# Reading the interface between a minibinder and a TetR-type protein

The surface this binder covers is formed by several helices and the loops between them, with exposed aromatic and aliphatic side chains interspersed with charged ones. It belongs to an HTH tetR-type domain-containing protein from Actinomycetota, and the binder is a three-helix minibinder of 73 residues. The structures and binding effects described here, however plausible, are computed and not measured.

Target sequence: MSTRPGRTPGPRRPAGTPVGPDEVRRAVLEAAALLFAERGVDAVSLRDIAAQAGVHLALIPRYLGSRDELVIAVFDHLSDRVAQAVMDNPLSGQGFTPDTVMGQWVRVAGALAISGRIREKRSDFNPVTAMAATLAEGYGLDELSARVRATQIVAAALGWRIFEDYLLEAGDLQDVPLQDLRDDLAHSARRLGATPWPSPPNPTPRHDQRSS

Starting binder: SRKRRILAIAMMALMIMIDFFKSSDDDDDDRKIFKIFFKYLKEALEKLAEDDDDDDDDVDNFLDFLEDALDDD

The predicted pose of the binder on its target:
Amino acid sequence: MSTRPGRTPGPRRPAGTPVGPDEVRRAVLEAAALLFAERGVDAVSLRDIAAQAGVHLALIPRYLGSRDELVIAVFDHLSDRVAQAVMDNPLSGQGFTPDTVMGQWVRVAGALAISGRIREKRSDFNPVTAMAATLAEGYGLDELSARVRATQIVAAALGWRIFEDYLLEAGDLQDVPLQDLRDDLAHSARRLGATPWPSPPNPTPRHDQRSS
Amino acid sequence: SRKRRILAIAMMALMIMIDFFKSSDDDDDDRKIFKIFFKYLKEALEKLAEDDDDDDDDVDNFLDFLEDALDDD
Repeated sequence: MSTRPGRTPGPRRPAGTPVGPDEVRRAVLEAAALLFAERGVDAVSLRDIAAQAGVHLALIPRYLGSRDELVIAVFDHLSDRVAQAVMDNPLSGQGFTPDTVMGQWVRVAGALAISGRIREKRSDFNPVTAMAATLAEGYGLDELSARVRATQIVAAALGWRIFEDYLLEAGDLQDVPLQDLRDDLAHSARRLGATPWPSPPNPTPRHDQRSS
Repeated sequence: SRKRRILAIAMMALMIMIDFFKSSDDDDDDRKIFKIFFKYLKEALEKLAEDDDDDDDDVDNFLDFLEDALDDD
């Protein structure tokens, strides 16, 4: 065993290079979480992850297993990080962009859900259940109405936040102030959440409802 | 883990509530809706803490945060 003067062996080990199984595992999971969120799970190779993490490619299958096992491990890692972020600053405007823990979590969760690799039990907490209970008590909706409206609101929230860039481009809305669009969505969600299902019939011509 | 996944889902639900129900100029209605949401979120997390023999400080710490938020003006 010998040491060398100056830097550690070669430029392949910058300061903070992970050593040992736990540090390698954490570095791989963090690198993969970021790359998956930025590029999509399918567009990221193990070589990309190894380079980002500063580890040798061969260590990934050794410590993380197959690619499928790696993606699941990344999801569990992100779930732990979201739990920690709740403790640190739970309401401070966490976004859904790929550079945030929640943005990374949602994108990996979506990929796993689409592939059928995760499923929630009916008894598990989920955003639809929490929203439905809130609408039932807060707006007096019956149980079925509350579940329908909560499902619609959650679908709109996730669709907008996950696909925002695509939707703004597809709708030619890139020049509209984003806050104005968000305010209008919030207003629409409040109206939807207060309306029993099924919706009322389409409005009649103006003389009886709108134009007075 | 299942607990950690459910806690992450709870945070996502909270962020959805903030996006869609915080921005109203009617602050009294928003406070009422948020308090009702926090109550149901707290109830769900308390059941999660009871259903698993593993003590999870993160769930307990988040429950403490929710109790503080419910007490705030």

Each candidate is made from the baseline, the best design so far, and compared with it.

## M11L/M15D/S23Q

M11L/M15D/S23Q is predicted to boost binding and becomes the baseline. In helix 1, binder M15 lies against target F96 and M102. Aspartate keeps M102 while adding a salt bridge to target R161 and a hydrogen bond to the Q94 backbone. Binder L11 retains target V82 and V86, trading P90 and M102 for A83, and position 23 has no stable contact either way. The new charge pair plausibly helps, though its contribution is not isolated.

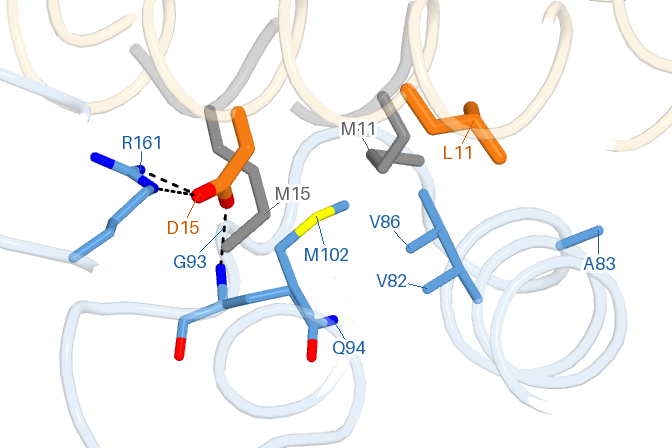
M15D and M11L, with old side chains gray, new ones orange, and target residues, including V82, Q94 and R161, blue. In every panel, a dashed line is a polar contact in that particular model; the text follows the consensus of the predictions, so the two can differ.

## L7P

With L7P, predicted binding is weaker. The leucine's contact with target A83 disappears, the binder shifts, and its R2 and R4 lose salt bridges to target D124 and D80. Proline cannot donate a helical backbone hydrogen bond, so it probably distorts helix 1.

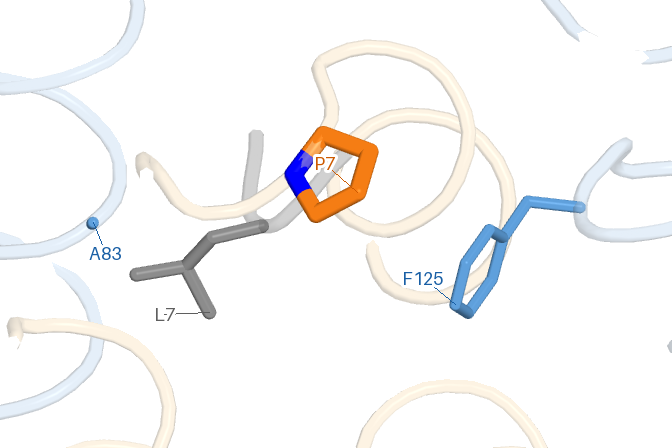
L7P beside target A83 and F125.

## A8V/D15S/I36V

A8V/D15S/I36V leaves predicted binding about the same, so the baseline stays. Binder S15 replaces the salt bridge to target R161 with hydrogen bonding, which may be an adequate substitute. Binder V8 adds target V82 to S79 and W105, while V36 in helix 2 still reaches target T134 and E137.

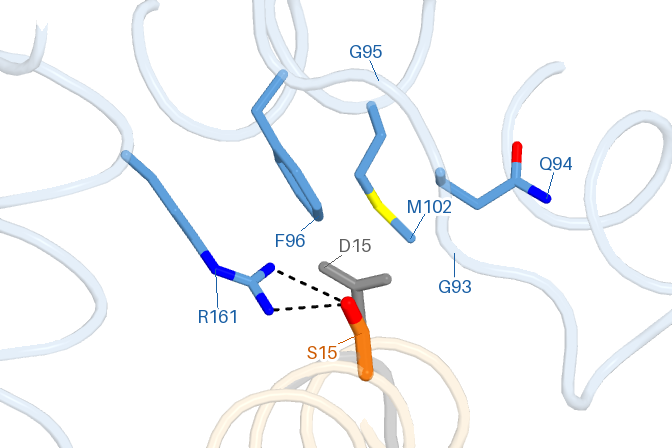
D15S with target Q94, F96, M102 and R161.

## I36S

I36S is predicted to diminish binding. Serine stays against target E137 but gives up T134, as does binder Y40. Since valine keeps both of isoleucine's partners, the likely loss is a branched, nonpolar group large enough to cover the threonine.

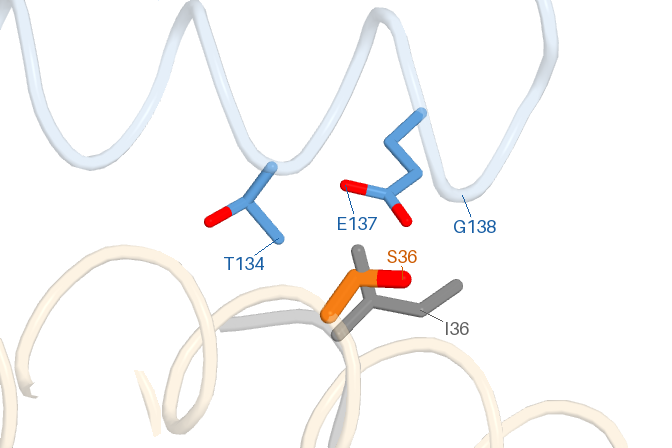
I36S facing target T134, E137 and G138.

## R2E

R2E has little effect on predicted binding and is not kept. Arginine pairs with target D124, whereas glutamate pairs with target R122. This stretch offers partners of both signs, which probably explains why the charge reversal is tolerated.

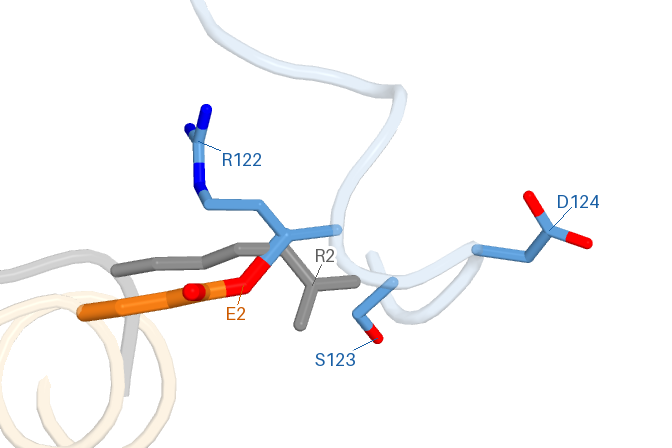
R2E near target R122, S123 and D124.

## I33E

Predicted binding is far weaker with I33E. In helix 2, the isoleucine rests on target G138 and Y139. The candidate cannot be placed reliably, so its contacts are unknown, but burying a carboxylate against a glycine and an aromatic ring would presumably be costly.

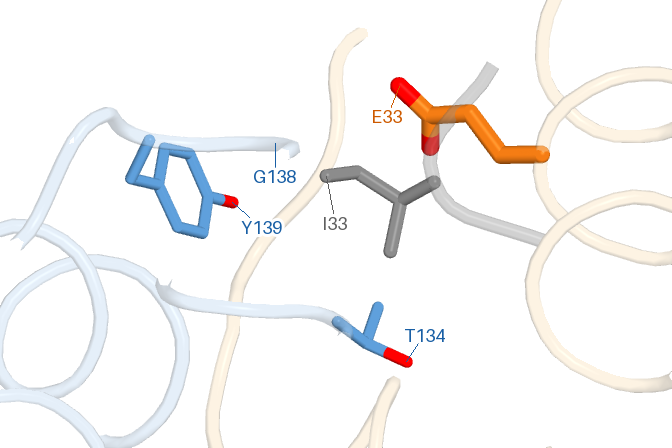
I33E, laid onto the baseline's pose, with target T134, G138 and Y139.

## S1K/D30W/Y40I

S1K/D30W/Y40I is predicted to diminish binding. Binder I40 keeps target A133 and T134 but loses tyrosine's packing and hydrogen bond with E137. Binder W30 loses aspartate's marginal contact with target R190, and position 1 only grazes target D76 in either form. The missing hydroxyl is a reasonable suspect, although the other changes may contribute.

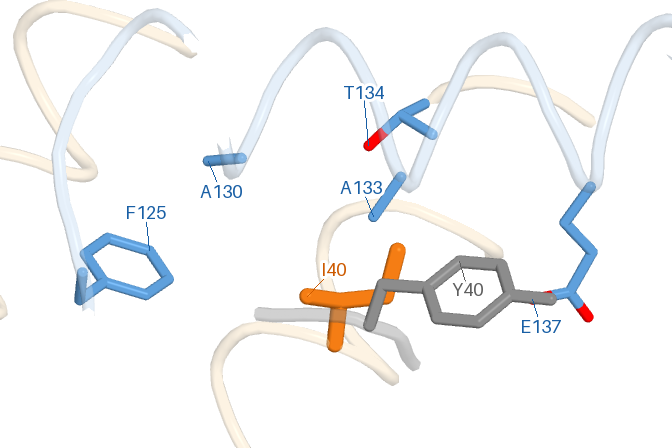
Y40I with target residues including A133, T134 and E137.

## I9F/M12I/F65V

Predicted binding holds steady with I9F/M12I/F65V, and the baseline is unchanged. Binder positions 9 and 12 both stay on target W105. Among their other target partners, F9 exchanges F125 and N126 for P127, and I12 exchanges P127 and L158 for V106. In helix 3, binder V65 keeps target P90 and swaps L91 for M87. These patches seem to accept more than one hydrophobic arrangement.

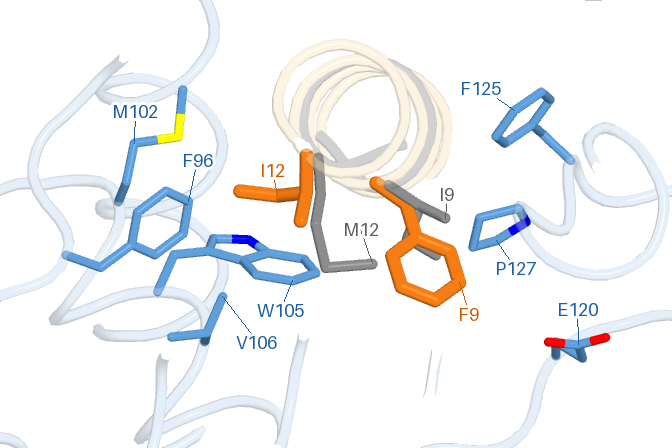
M12I and I9F around target M102, W105, V106, F125 and P127.

## R5Q/I36F/A44G

R5Q/I36F/A44G is predicted to diminish binding sharply. Binder Q5 stays on target F75 but reduces the D76 salt bridge to a hydrogen bond. Binder F36 trades target T134 for G138, and nearby binder K39 loses its bridge to target E137. Glycine at 44 gives up target F125 and may loosen helix 2. Any of these could account for the drop.

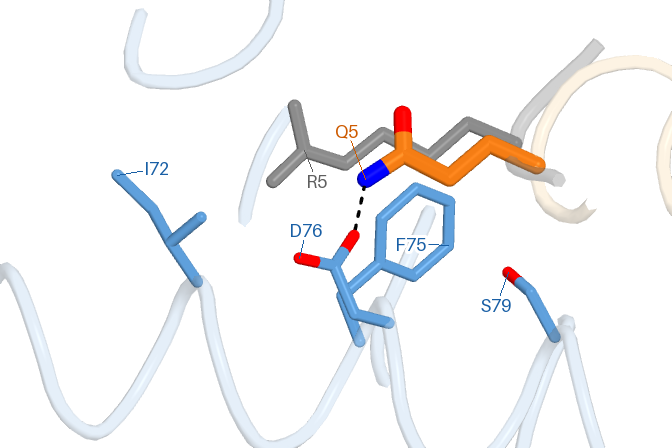
R5Q alongside target I72, F75, D76 and S79.

## F20I

With F20I, predicted binding is stronger, and this candidate becomes the baseline. The phenylalanine touches target I153, A157, L185, A186 and A189. Isoleucine keeps only A189 and the backbone hydrogen bond to target R190. The contacts do not explain the gain, though the ring may have been an awkward fit.

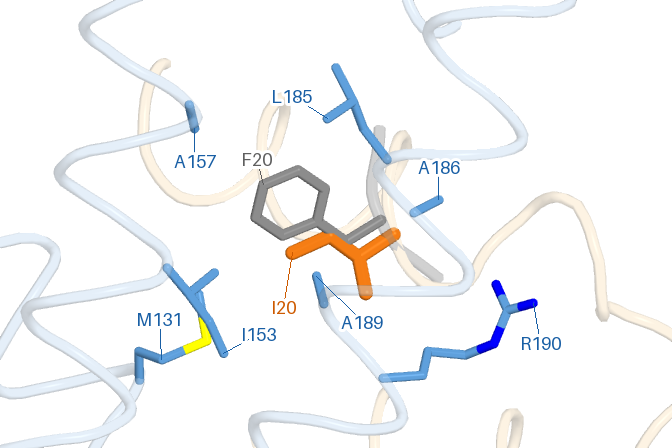
F20I among target I153, A157, L185, A186, A189 and R190.

## D15T

D15T is predicted to diminish binding. Threonine remains against target F96 but loses the salt bridge to R161 and, unlike serine earlier, makes no hydrogen bond in its place. The serine came with other changes, yet together the results suggest that a polar link to this arginine matters.

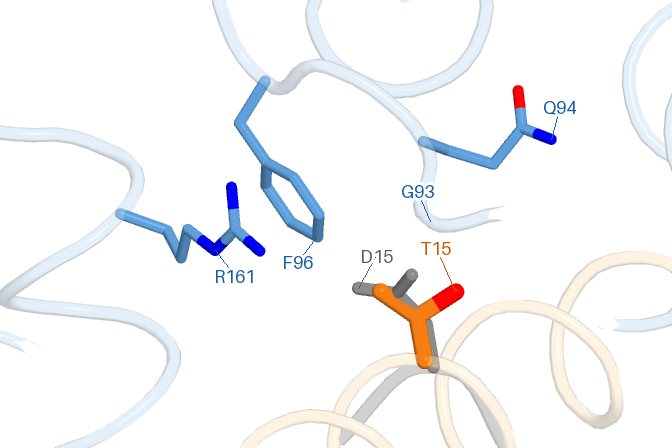
D15T with target G93, Q94, F96 and R161.

## A10W/A44F/N61F

A10W/A44F/N61F makes no clear difference to predicted binding and is set aside. Both binder alanines sit against target F125. Tryptophan instead reaches target N126, P127 and A130, while phenylalanine at 44 only skims F125. Binder F61 makes fuller contact with target M87 than asparagine does. The new packing may simply offset what is lost around F125.

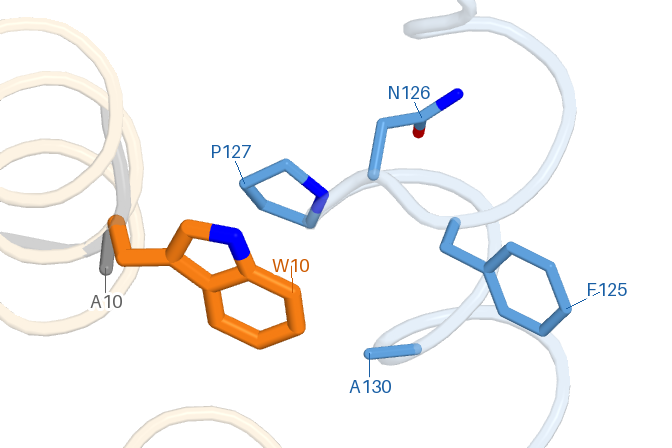
A10W beside target F125, N126, P127 and A130.

## F21I

Predicted binding is much weaker with F21I. The ring lies against target R190, whereas isoleucine finds no lasting partner, and neighbouring binder I20 loses its backbone hydrogen bond to that arginine. A new hydrogen bond from binder S24 to R190 evidently does not compensate. An aromatic face suits arginine and may hold this end of helix 1 in place.

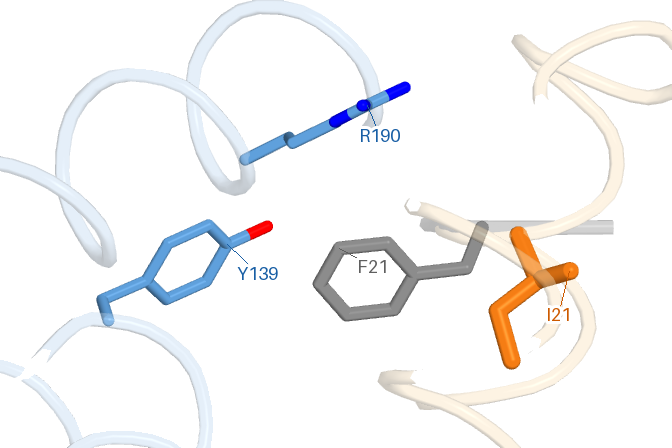
F21I with target Y139 and R190.

## A13T/K32R/F65I

A13T/K32R/F65I is predicted to boost binding, and all three changes enter the baseline. Binder T13 keeps alanine's partners, target F125 and P127. Binder R32 donates a hydrogen bond to the target G138 backbone, where lysine has no consistent contact. Binder I65 keeps target P90 and moves from L91 to M87, while binder A69 settles onto target P90 and L91. Both the hydrogen bond and the reseating of helix 3 could contribute.

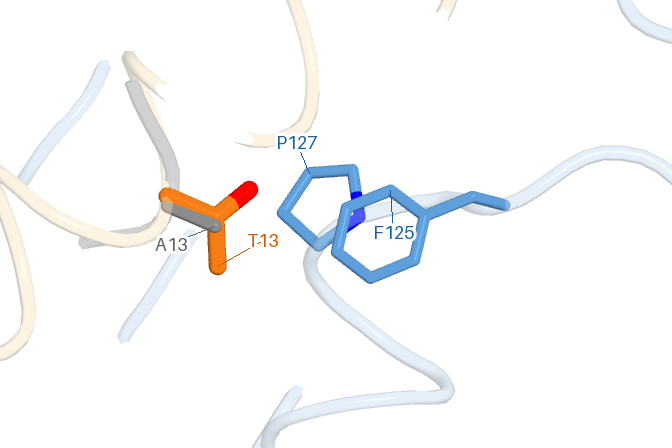
A13T against target F125 and P127.

## I65V

I65V leaves predicted binding essentially unchanged and is not adopted. Valine touches target M87 and P90 just as isoleucine does, so the extra carbon appears dispensable.

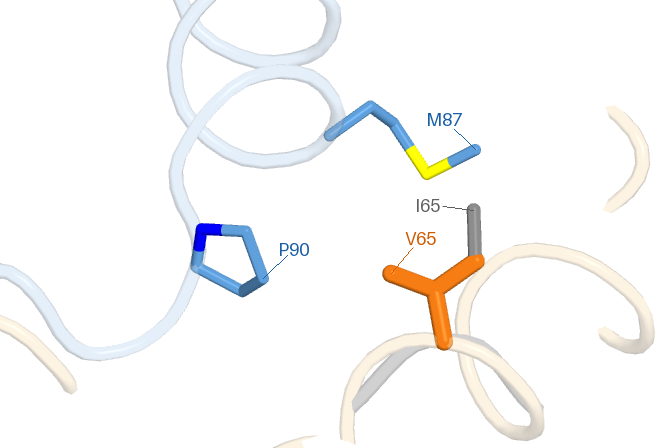
I65V next to target M87 and P90.

## N61R

With N61R, predicted binding is about the same, and the baseline stands. Asparagine and arginine both merely brush target M87, suggesting a peripheral position. Binder A69 loses target L91 without evident cost.

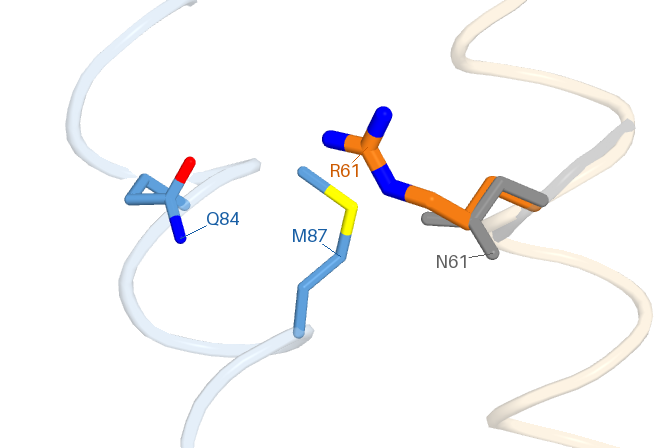
N61R near target Q84 and M87.

## M11L/A13T/M15D/F20I/S23Q/K32R/F65I together

The best design overall carries these seven changes. Its predicted binding is far stronger than the starting binder's, and its interface is modelled with confidence.

Final binder: SRKRRILAIALMTLDIMIDIFKQSDDDDDDRRIFKIFFKYLKEALEKLAEDDDDDDDDVDNFLDILEDALDDD

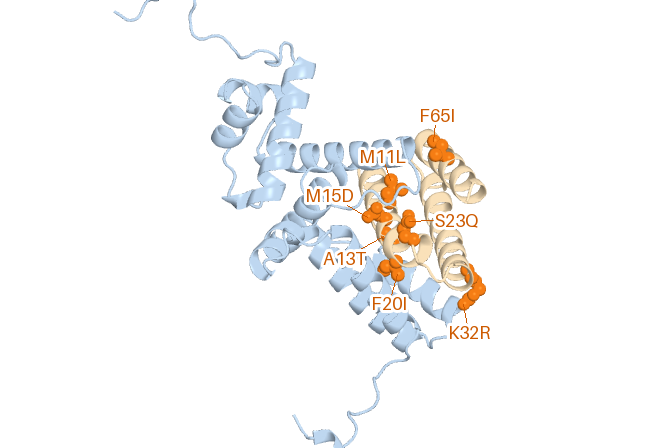
The whole final complex, with the target pale blue, the binder pale orange, and side chains that differ from the start as orange spheres.

## What this target asks of a binder

The predictions favor a largely hydrophobic face on helix 1, with binder positions 8 to 13 covering target V82, V86, W105, F125 and P127, and some freedom in side-chain shape. Binder position 15 does best with a group that engages target R161, as aspartate does. Isoleucine is preferred to phenylalanine at binder position 20, but at 21 the preference is strongly reversed, with the ring lying against target R190.

On helix 2, the predictions favor isoleucine at 33 against target G138 and Y139, and a branched aliphatic residue at 36 over target T134. Binder R32, Y40 and A44, like R5 on helix 1, look worth keeping, although the evidence comes only from combined changes. There is more latitude at binder positions 2 and 61, and 65 accepts isoleucine or valine.

The changes to avoid, on these predictions, are proline within helix 1, an acidic side chain at 33, and substitutions that give up contact with target T134, R161 or R190. Extra bulk alone is no reliable route to stronger predicted binding.